The target is a DUF7079 domain-containing protein from Burkholderiaceae, and the binder is a three-helix miniprotein of 76 residues. Every structure and every outcome here is computed by a model, and none has been measured in the lab.

Target sequence: MGNPIDEKEKERIWATMAEFFVDNEIDYDYHAAKICAYPLQDLKEIFFREVAPVCGPNILTPIPPVWLSFDDEWVVREVKELLSKCRKSPLFRIRHELNVLYFRATLRHIWPEVEQAIKRQKDSGKRD
Starting binder sequence: EFLRDYSYEEIMDEMADFIKKLEKRVKENPDEVTEKLLKYAKELYDIFDALKDEPWTDEHKEIIDIFYLMRKVYIA

In silico complex, binder last:
């Protein structure tokens, strides 16, 4: 049984995962190494339910590529606001659930890259 | 004052039609995503229906935006 991920740890995970959504080349192993210690299923849920709704539009947004990287504080603030709005508003909760379904479908080719990188880093950590 | 949105009645009709489409798909080929879409479509419809006698507000616009997102999810 893994320990619950505390708020400070979640903030680091959010900021790290935002890098998988930049409009640029993505170094999957570099960013995965920062979060590979956490359970894969927990990371998958955070990716699709919390980070993708905030950062996913950047992948779908036309040029210019203003977001070569995300500001960590901005990402953390936006995810916290998202979660707060979900608690306060039935309409926002429905919107959020639909976004999750949408990003699970439209980003289905991205998550395997992230997943494989996480698995590679977990294996590397065991040998080191 | 030029109207960019459909009338309230047009949106209600579109939502009802979408629910019928979802009900047919769930009946013919059930899957988790379609069942969730049907659930959310009915919830959204009920919320929008409750506003039928209200002045047009940002809430009506939000519901319409959510409805169009729902259609995007259906296509995806």

The binder sits on a helical stretch of the target running from Pro90 to Thr106. This surface mixes greasy side chains (Leu91, Ile94, Leu98, Leu101), the ring of Tyr102, and charged groups (Arg93, Arg95, Glu97). The binder meets it with its second and third helices. On helix 2, Tyr40 lies against the target's Glu97 and Leu98, Ile47 covers Leu91, and Glu43 pairs with Arg93. On helix 3, Ile63 and Ile66 cover Leu91, Glu62 pairs with Arg95, Leu69 and Met70 rest on Leu98, and Val73 reaches Leu98, Leu101 and Tyr102. Each design below changes the best design so far, which at first is the starting binder.

The first design carries three mutations: L44R on helix 2, and I63L and L69M on helix 3. Bottom line on L44R, I63L and L69M: far poorer predicted binding, so the starting binder stays the best. Before the change, the binder's Leu44 sits at the edge of the target's Leu91 and Ile94, Ile63 covers Leu91, and Leu69 covers Leu98. Afterwards the model finds no bound arrangement it trusts. L44R probably hurts, since it brings a positive charge to a greasy patch, but the three mutations can't be separated.

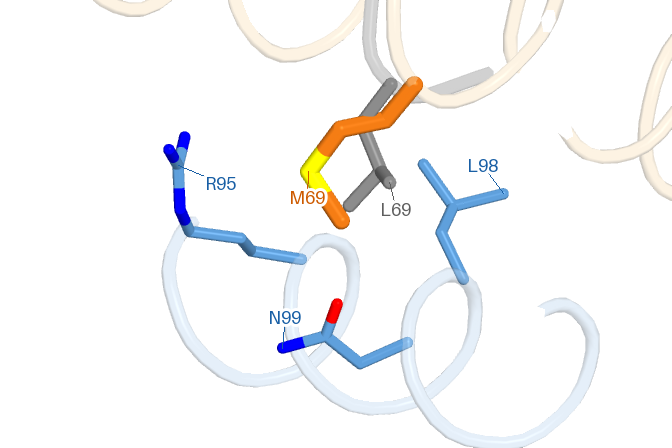
L69M on the binder, with the old side chain in gray, the new one in orange, and the target's Arg95, Leu98 and Asn99 in blue. In every panel, a dashed line is a polar contact in that particular model; the text counts only contacts that most of the models share.

The next design changes two neighbors on helix 3, E62N and I63P. Basically, the pair pushes predicted binding sharply downward, and neither mutation is kept. Glu62 had paired its negative charge with the target's Arg95, and Ile63 had covered Leu91. Asparagine has no charge to offer Arg95, and proline tends to break helices. Either could be why the model no longer places the binder with confidence.

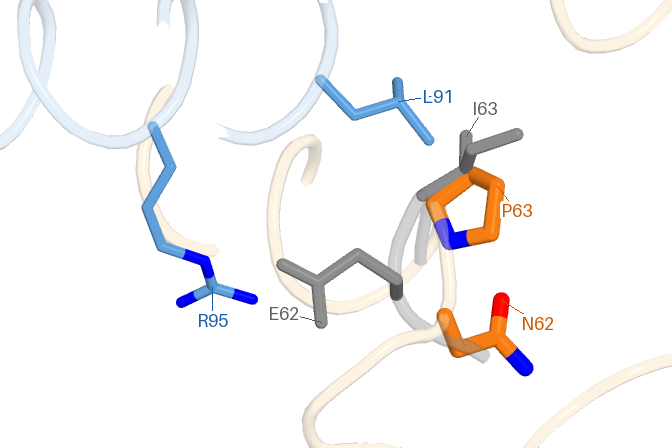
E62N and I63P laid onto the earlier design's pose, near the target's Leu91 and Arg95.

Helix 3 is altered again with I63A and I66T. This variant is built from the best design so far, still the starting binder, and toward the target it is predicted to be neither clearly stronger nor weaker. It isn't carried forward. Ala63 still touches the target's Leu91, and Thr66 keeps Leu91 and Arg95 while adding a hydrogen bond to Arg95. Binder Glu59 lets go of Leu91. Perhaps the new polar contact makes up for the greasy surface that is lost.

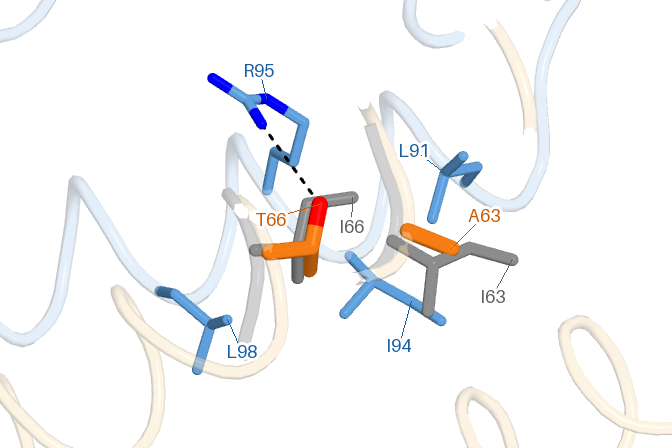
I66T and I63A on the binder, beside the target's Leu91, Ile94, Arg95 and Leu98.

Another design combines L37M on helix 2 with E62R and K72E on helix 3. If it is tested, it should come out about level with the best design so far, which remains in place. Met37 makes fuller contact with the target's Leu98 than Leu37 did. Arg62 gives up the salt bridge to Arg95, as expected when two positive charges face each other, and Glu72 loses Lys72's contact with Tyr102. Lys36, Glu59 and Val73 each lose a contact too. The contacts alone would suggest a weaker design, so they don't explain the near tie.

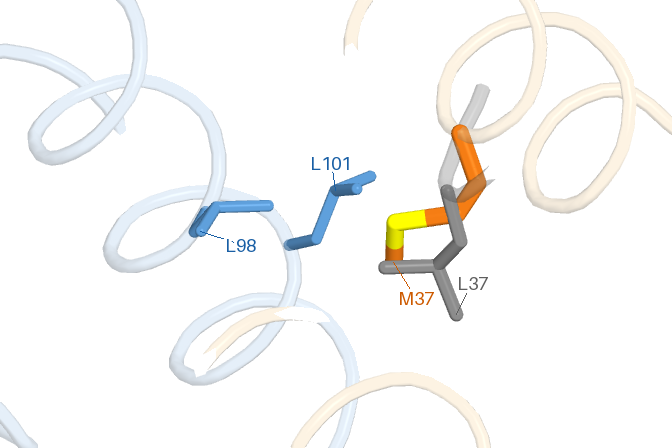
L37M on the binder, beside the target's Leu98 and Leu101.

Two greasy residues of helix 3 turn polar in the design with I66D and V73Q. Bottom line on I66D and V73Q: far poorer predicted binding, and both are dropped. Ile66 had covered the target's Leu91 and Arg95, while Val73 had touched Leu98, Leu101 and Tyr102. The model now has no confident placement for the binder. A likely reason is that a charged and a polar side chain are poor partners for the leucines, though the share of each mutation is unknown.

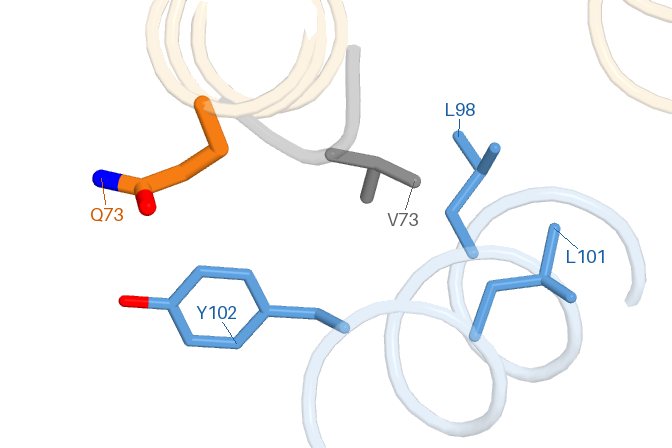
V73Q laid onto the earlier design's pose, near the target's Leu98, Leu101 and Tyr102.

Next come three milder swaps: L44V on helix 2, with E62D and K72R on helix 3. Basically, together they push predicted binding nowhere much, and the starting binder is still the one to build on. Asp62 keeps the salt bridge to the target's Arg95, and Arg72 stays against Tyr102. Val44 now rests on Ile94, joined by Tyr40 and Glu43, while Val73 loses Leu98. Each swap preserves the character of the side chain, which may be why so little changes.

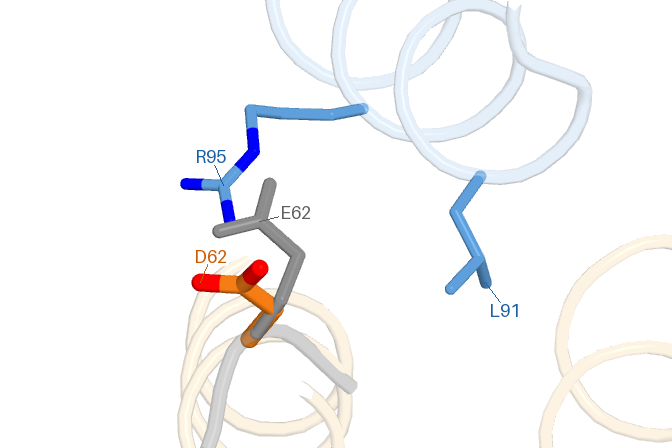
E62D on the binder, beside the target's Leu91 and Arg95.

The following design has V33E on helix 2, plus E62L and V73T on helix 3. Built from the best design so far, it is predicted to be much the weaker binder toward the target, and is set aside. Val33 had brushed the target's Leu101, Glu62 had held Arg95, and Val73 had covered Leu98, Leu101 and Tyr102. No trustworthy pose remains. V33E puts a charge near a leucine, E62L removes one that had a partner, and V73T makes a greasy contact more polar. Any of these could contribute.

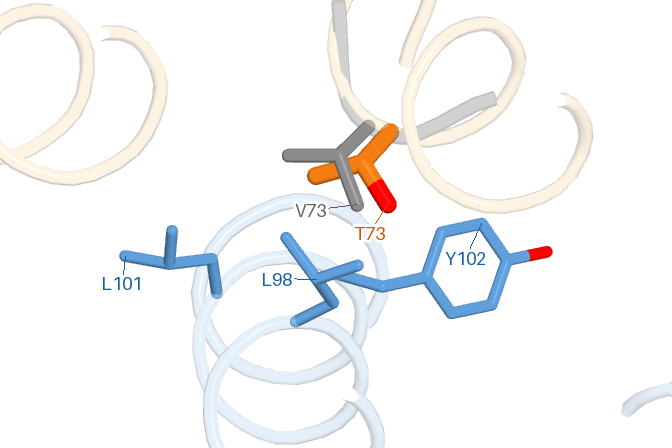
V73T on the binder, beside the target's Leu98, Leu101 and Tyr102.

Now Y40L on helix 2 is paired with I63A on helix 3. If this design is tested, it should come out ahead of the best design so far, and both mutations are carried forward. Leu40 keeps the target's Glu97 and Leu98 and adds Ile94. Ala63 still touches Leu91, and Val33 gains Leu101, while Lys36, Lys72 and Val73 each lose a contact. A plausible reason is that leucine suits the greasy Ile94 and Leu98 better than tyrosine, with its polar hydroxyl.

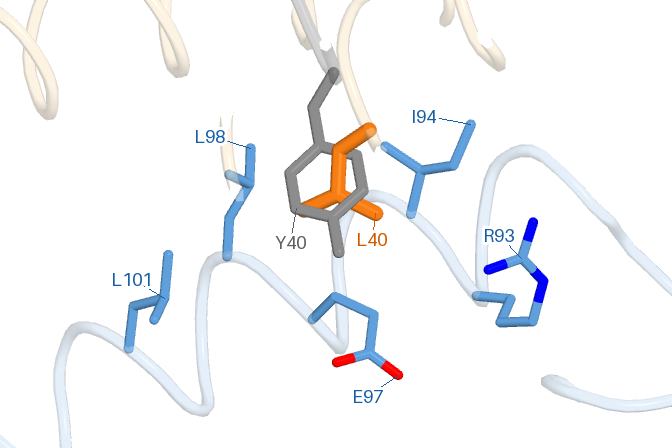
Y40L on the binder, beside the target's Arg93, Ile94, Glu97, Leu98 and Leu101.

With Leu40 and Ala63 in place, two charged positions of helix 2 are changed by K36H and E43D. Bottom line on K36H and E43D: poorer predicted binding, so Lys36 and Glu43 stay. On paper the contacts look good. His36 hydrogen-bonds to the target's Glu97 and also touches Leu101, which Lys36 only grazed, and Asp43 keeps the salt bridge to Arg93. The one listed loss is Leu40's contact with Ile94. That may matter, but it is thin evidence for the drop.

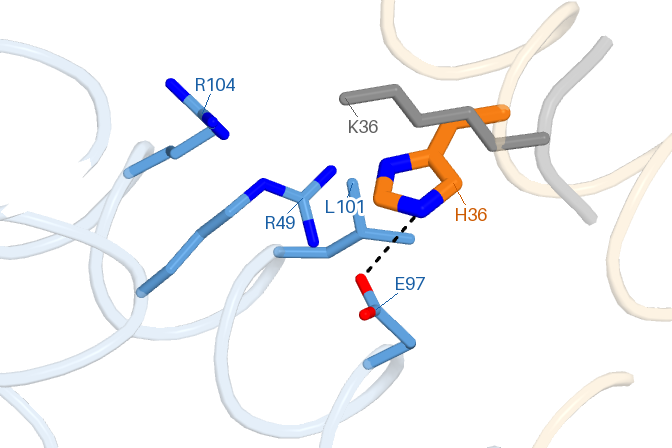
K36H on the binder, beside the target's Arg49, Glu97, Leu101 and Arg104.

The two newest residues are themselves changed by L40F and A63V. Basically, this pushes predicted binding downward, and Leu40 and Ala63 are retained. Phe40 touches the same target residues as Leu40 (Ile94, Glu97 and Leu98), and Val63 still meets Leu91. Lys36, Lys72 and Val73 even gain contacts, while Val33 loses Leu101. Both new side chains are bulkier, so they may fit less comfortably, but the contact list doesn't show it.

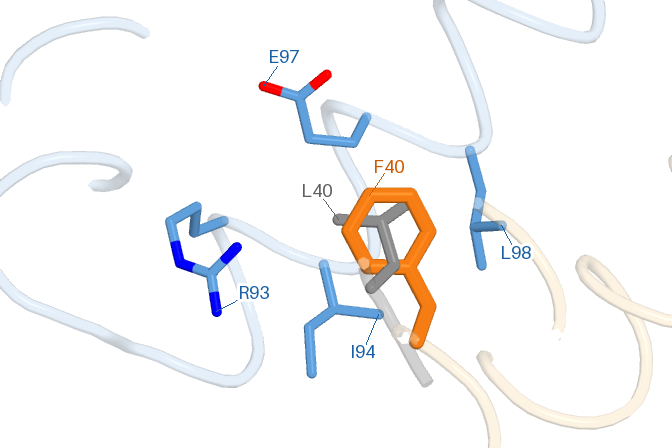
L40F on the binder, beside the target's Arg93, Ile94, Glu97 and Leu98.

Helix 3 next receives E59F and A63Q. This variant, made from the best design so far, is predicted to be the weaker binder toward the target, and isn't kept. Glu59 and Ala63 had both rested on the target's Leu91, and neither Phe59 nor Gln63 holds a steady contact. Lys36, Phe48 and Lys72 pick up contacts elsewhere, and Val33 loses one. Losing two supports on Leu91 probably costs more than those gains return.

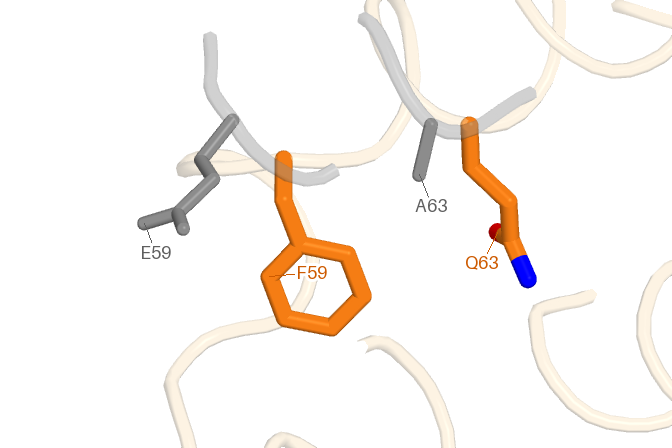
E59F and A63Q, with the old binder laid onto the new pose and no target residue close enough to be drawn.

Two greasy residues facing Leu91 are then swapped for other greasy ones, by I47V on helix 2 and I66M on helix 3. If this design is tested, it should come out far behind the best design so far, which stays unchanged. Val47 keeps the target's Leu91 but loses Pro90. Met66 keeps Leu91 and Arg95 and adds Ile94 and Leu98, while Val33 lets go of Leu101. So large a predicted drop isn't explained by these contacts.

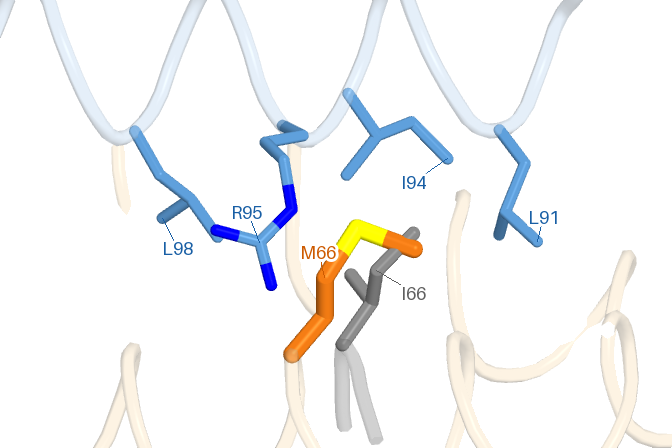
I66M on the binder, beside the target's Leu91, Ile94, Arg95 and Leu98.

The next three mutations lie away from the target's surface: Y8H on helix 1, E35K on helix 2 and A76Q in the tail. Bottom line on Y8H, E35K and A76Q: improved predicted binding, and all three are carried forward. None of these positions has a steady contact with the target before or after. The gain therefore has no visible cause at the interface, and it can't be assigned to any one mutation.

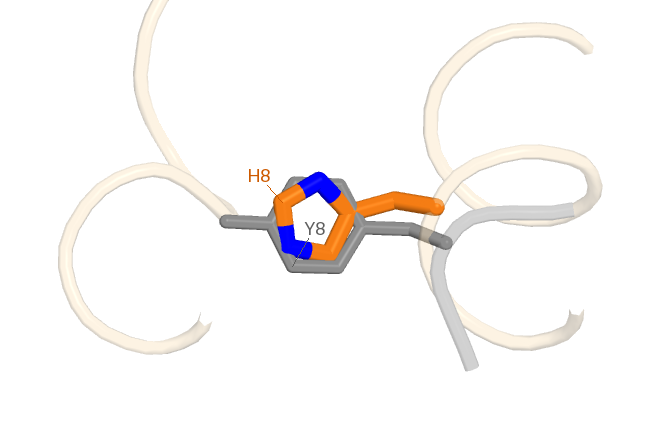
Y8H on the binder, with no target residue close enough to be drawn.

Two side chains are trimmed by V33A on helix 2 and M70A on helix 3. Basically, the pair pushes predicted binding upward, and both join the best design so far. Ala33 now only grazes the target's Leu101, but Ala70 keeps its contact with Leu98. Around them, Leu69 gains Arg95, Lys72 gains Tyr102 and Val73 gains Leu98. Perhaps the smaller side chains leave room for their neighbors to settle closer.

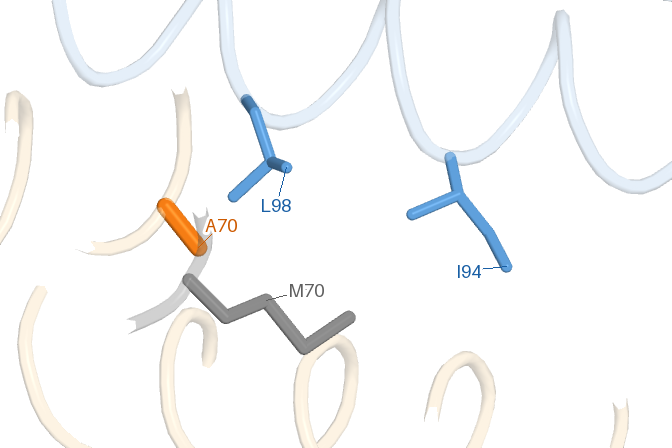
M70A on the binder, beside the target's Ile94 and Leu98.

Three more positions off the interface change in the design with K27A on helix 1, D46A on helix 2 and W56E in a loop. The variant is built from the best design so far, and its predicted binding to the target is about the same, so it isn't adopted. None of the three residues touches the target steadily, before or after, which fits the lack of any real shift.

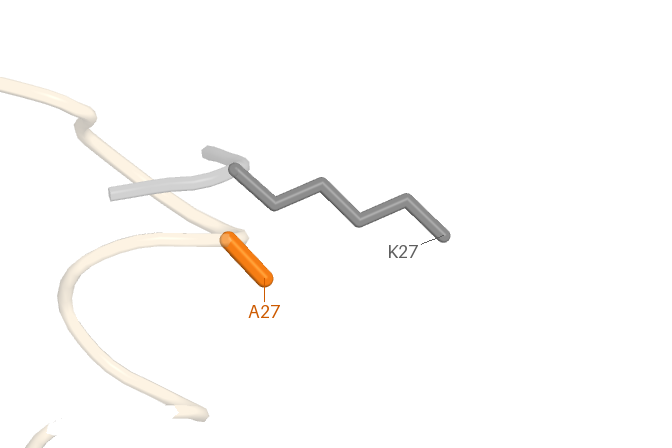
K27A on the binder, with no target residue close enough to be drawn.

The last design returns to helix 3 with L69A and K72P. If it is tested, it should come out behind the best design so far, and Leu69 and Lys72 stay. Leu69 had covered the target's Arg95 and Leu98, but Ala69 merely grazes Tyr102. Pro72 loses Lys72's hold on Tyr102. The whole binder shifts, giving up contacts from Lys36, Glu62 and Ile66 while finding others on Ile94 and Leu91. Less greasy surface at 69 and a helix-breaking proline at 72 are both reasonable suspects.

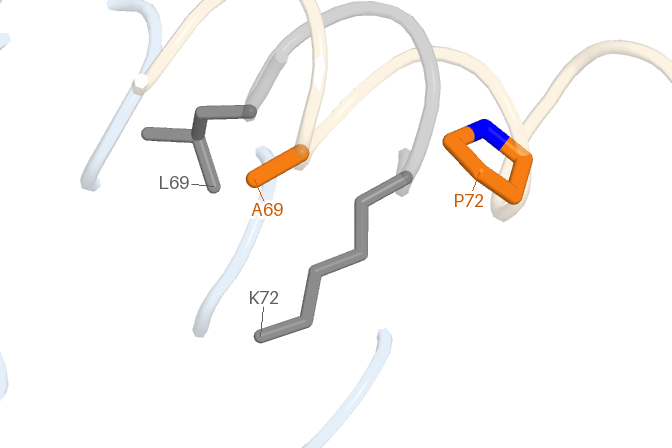
L69A and K72P, with the old binder laid onto the new pose and no target residue close enough to be drawn.

The overall best is therefore the design carrying Y8H, V33A, E35K, Y40L, I63A, M70A and A76Q, predicted to bind far better than the starting binder.

Final binder sequence: EFLRDYSHEEIMDEMADFIKKLEKRVKENPDEATKKLLKLAKELYDIFDALKDEPWTDEHKEAIDIFYLARKVYIQ

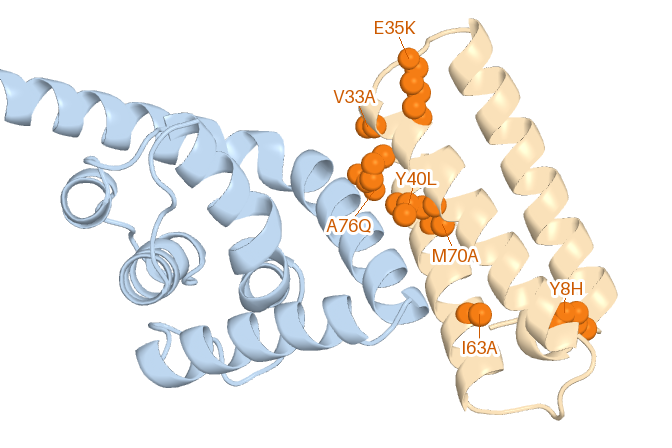
The whole final complex, with the target in pale blue, the binder in pale orange, and the side chains that differ from the start as orange spheres.

What the predictions favor is a greasy strip with charges at its edges. Against the target's Leu91, the binder uses Ile47, Ala63 and Ile66. Position 63 seems to want something small and greasy: alanine appears in a winning pair, while leucine, valine, glutamine and proline all appear in weaker designs, though always with company. At 66, threonine is tolerated beside I63A, but aspartate and methionine both come with large losses.

Against Ile94 and Leu98, leucine at 40 looks better than tyrosine or phenylalanine, and Leu69 and Ala70 complete the cover. Val73 spans Leu98, Leu101 and Tyr102, and both polar replacements there fall in failing designs, so a greasy residue is the safer choice.

For charge, Glu43 answers Arg93 and Lys36 answers Glu97 in the final model. Glu62 is less clear-cut: its salt bridge to Arg95 is absent from the final contacts, and arginine there is tolerated in one combination. Lys72 or arginine suits Tyr102, while glutamate loses that contact without a clear penalty.

The things to avoid are charges facing the leucines and proline within helix 3. Changes away from the interface deserve a try as well, since one such set is predicted to help, for reasons the contacts don't reveal.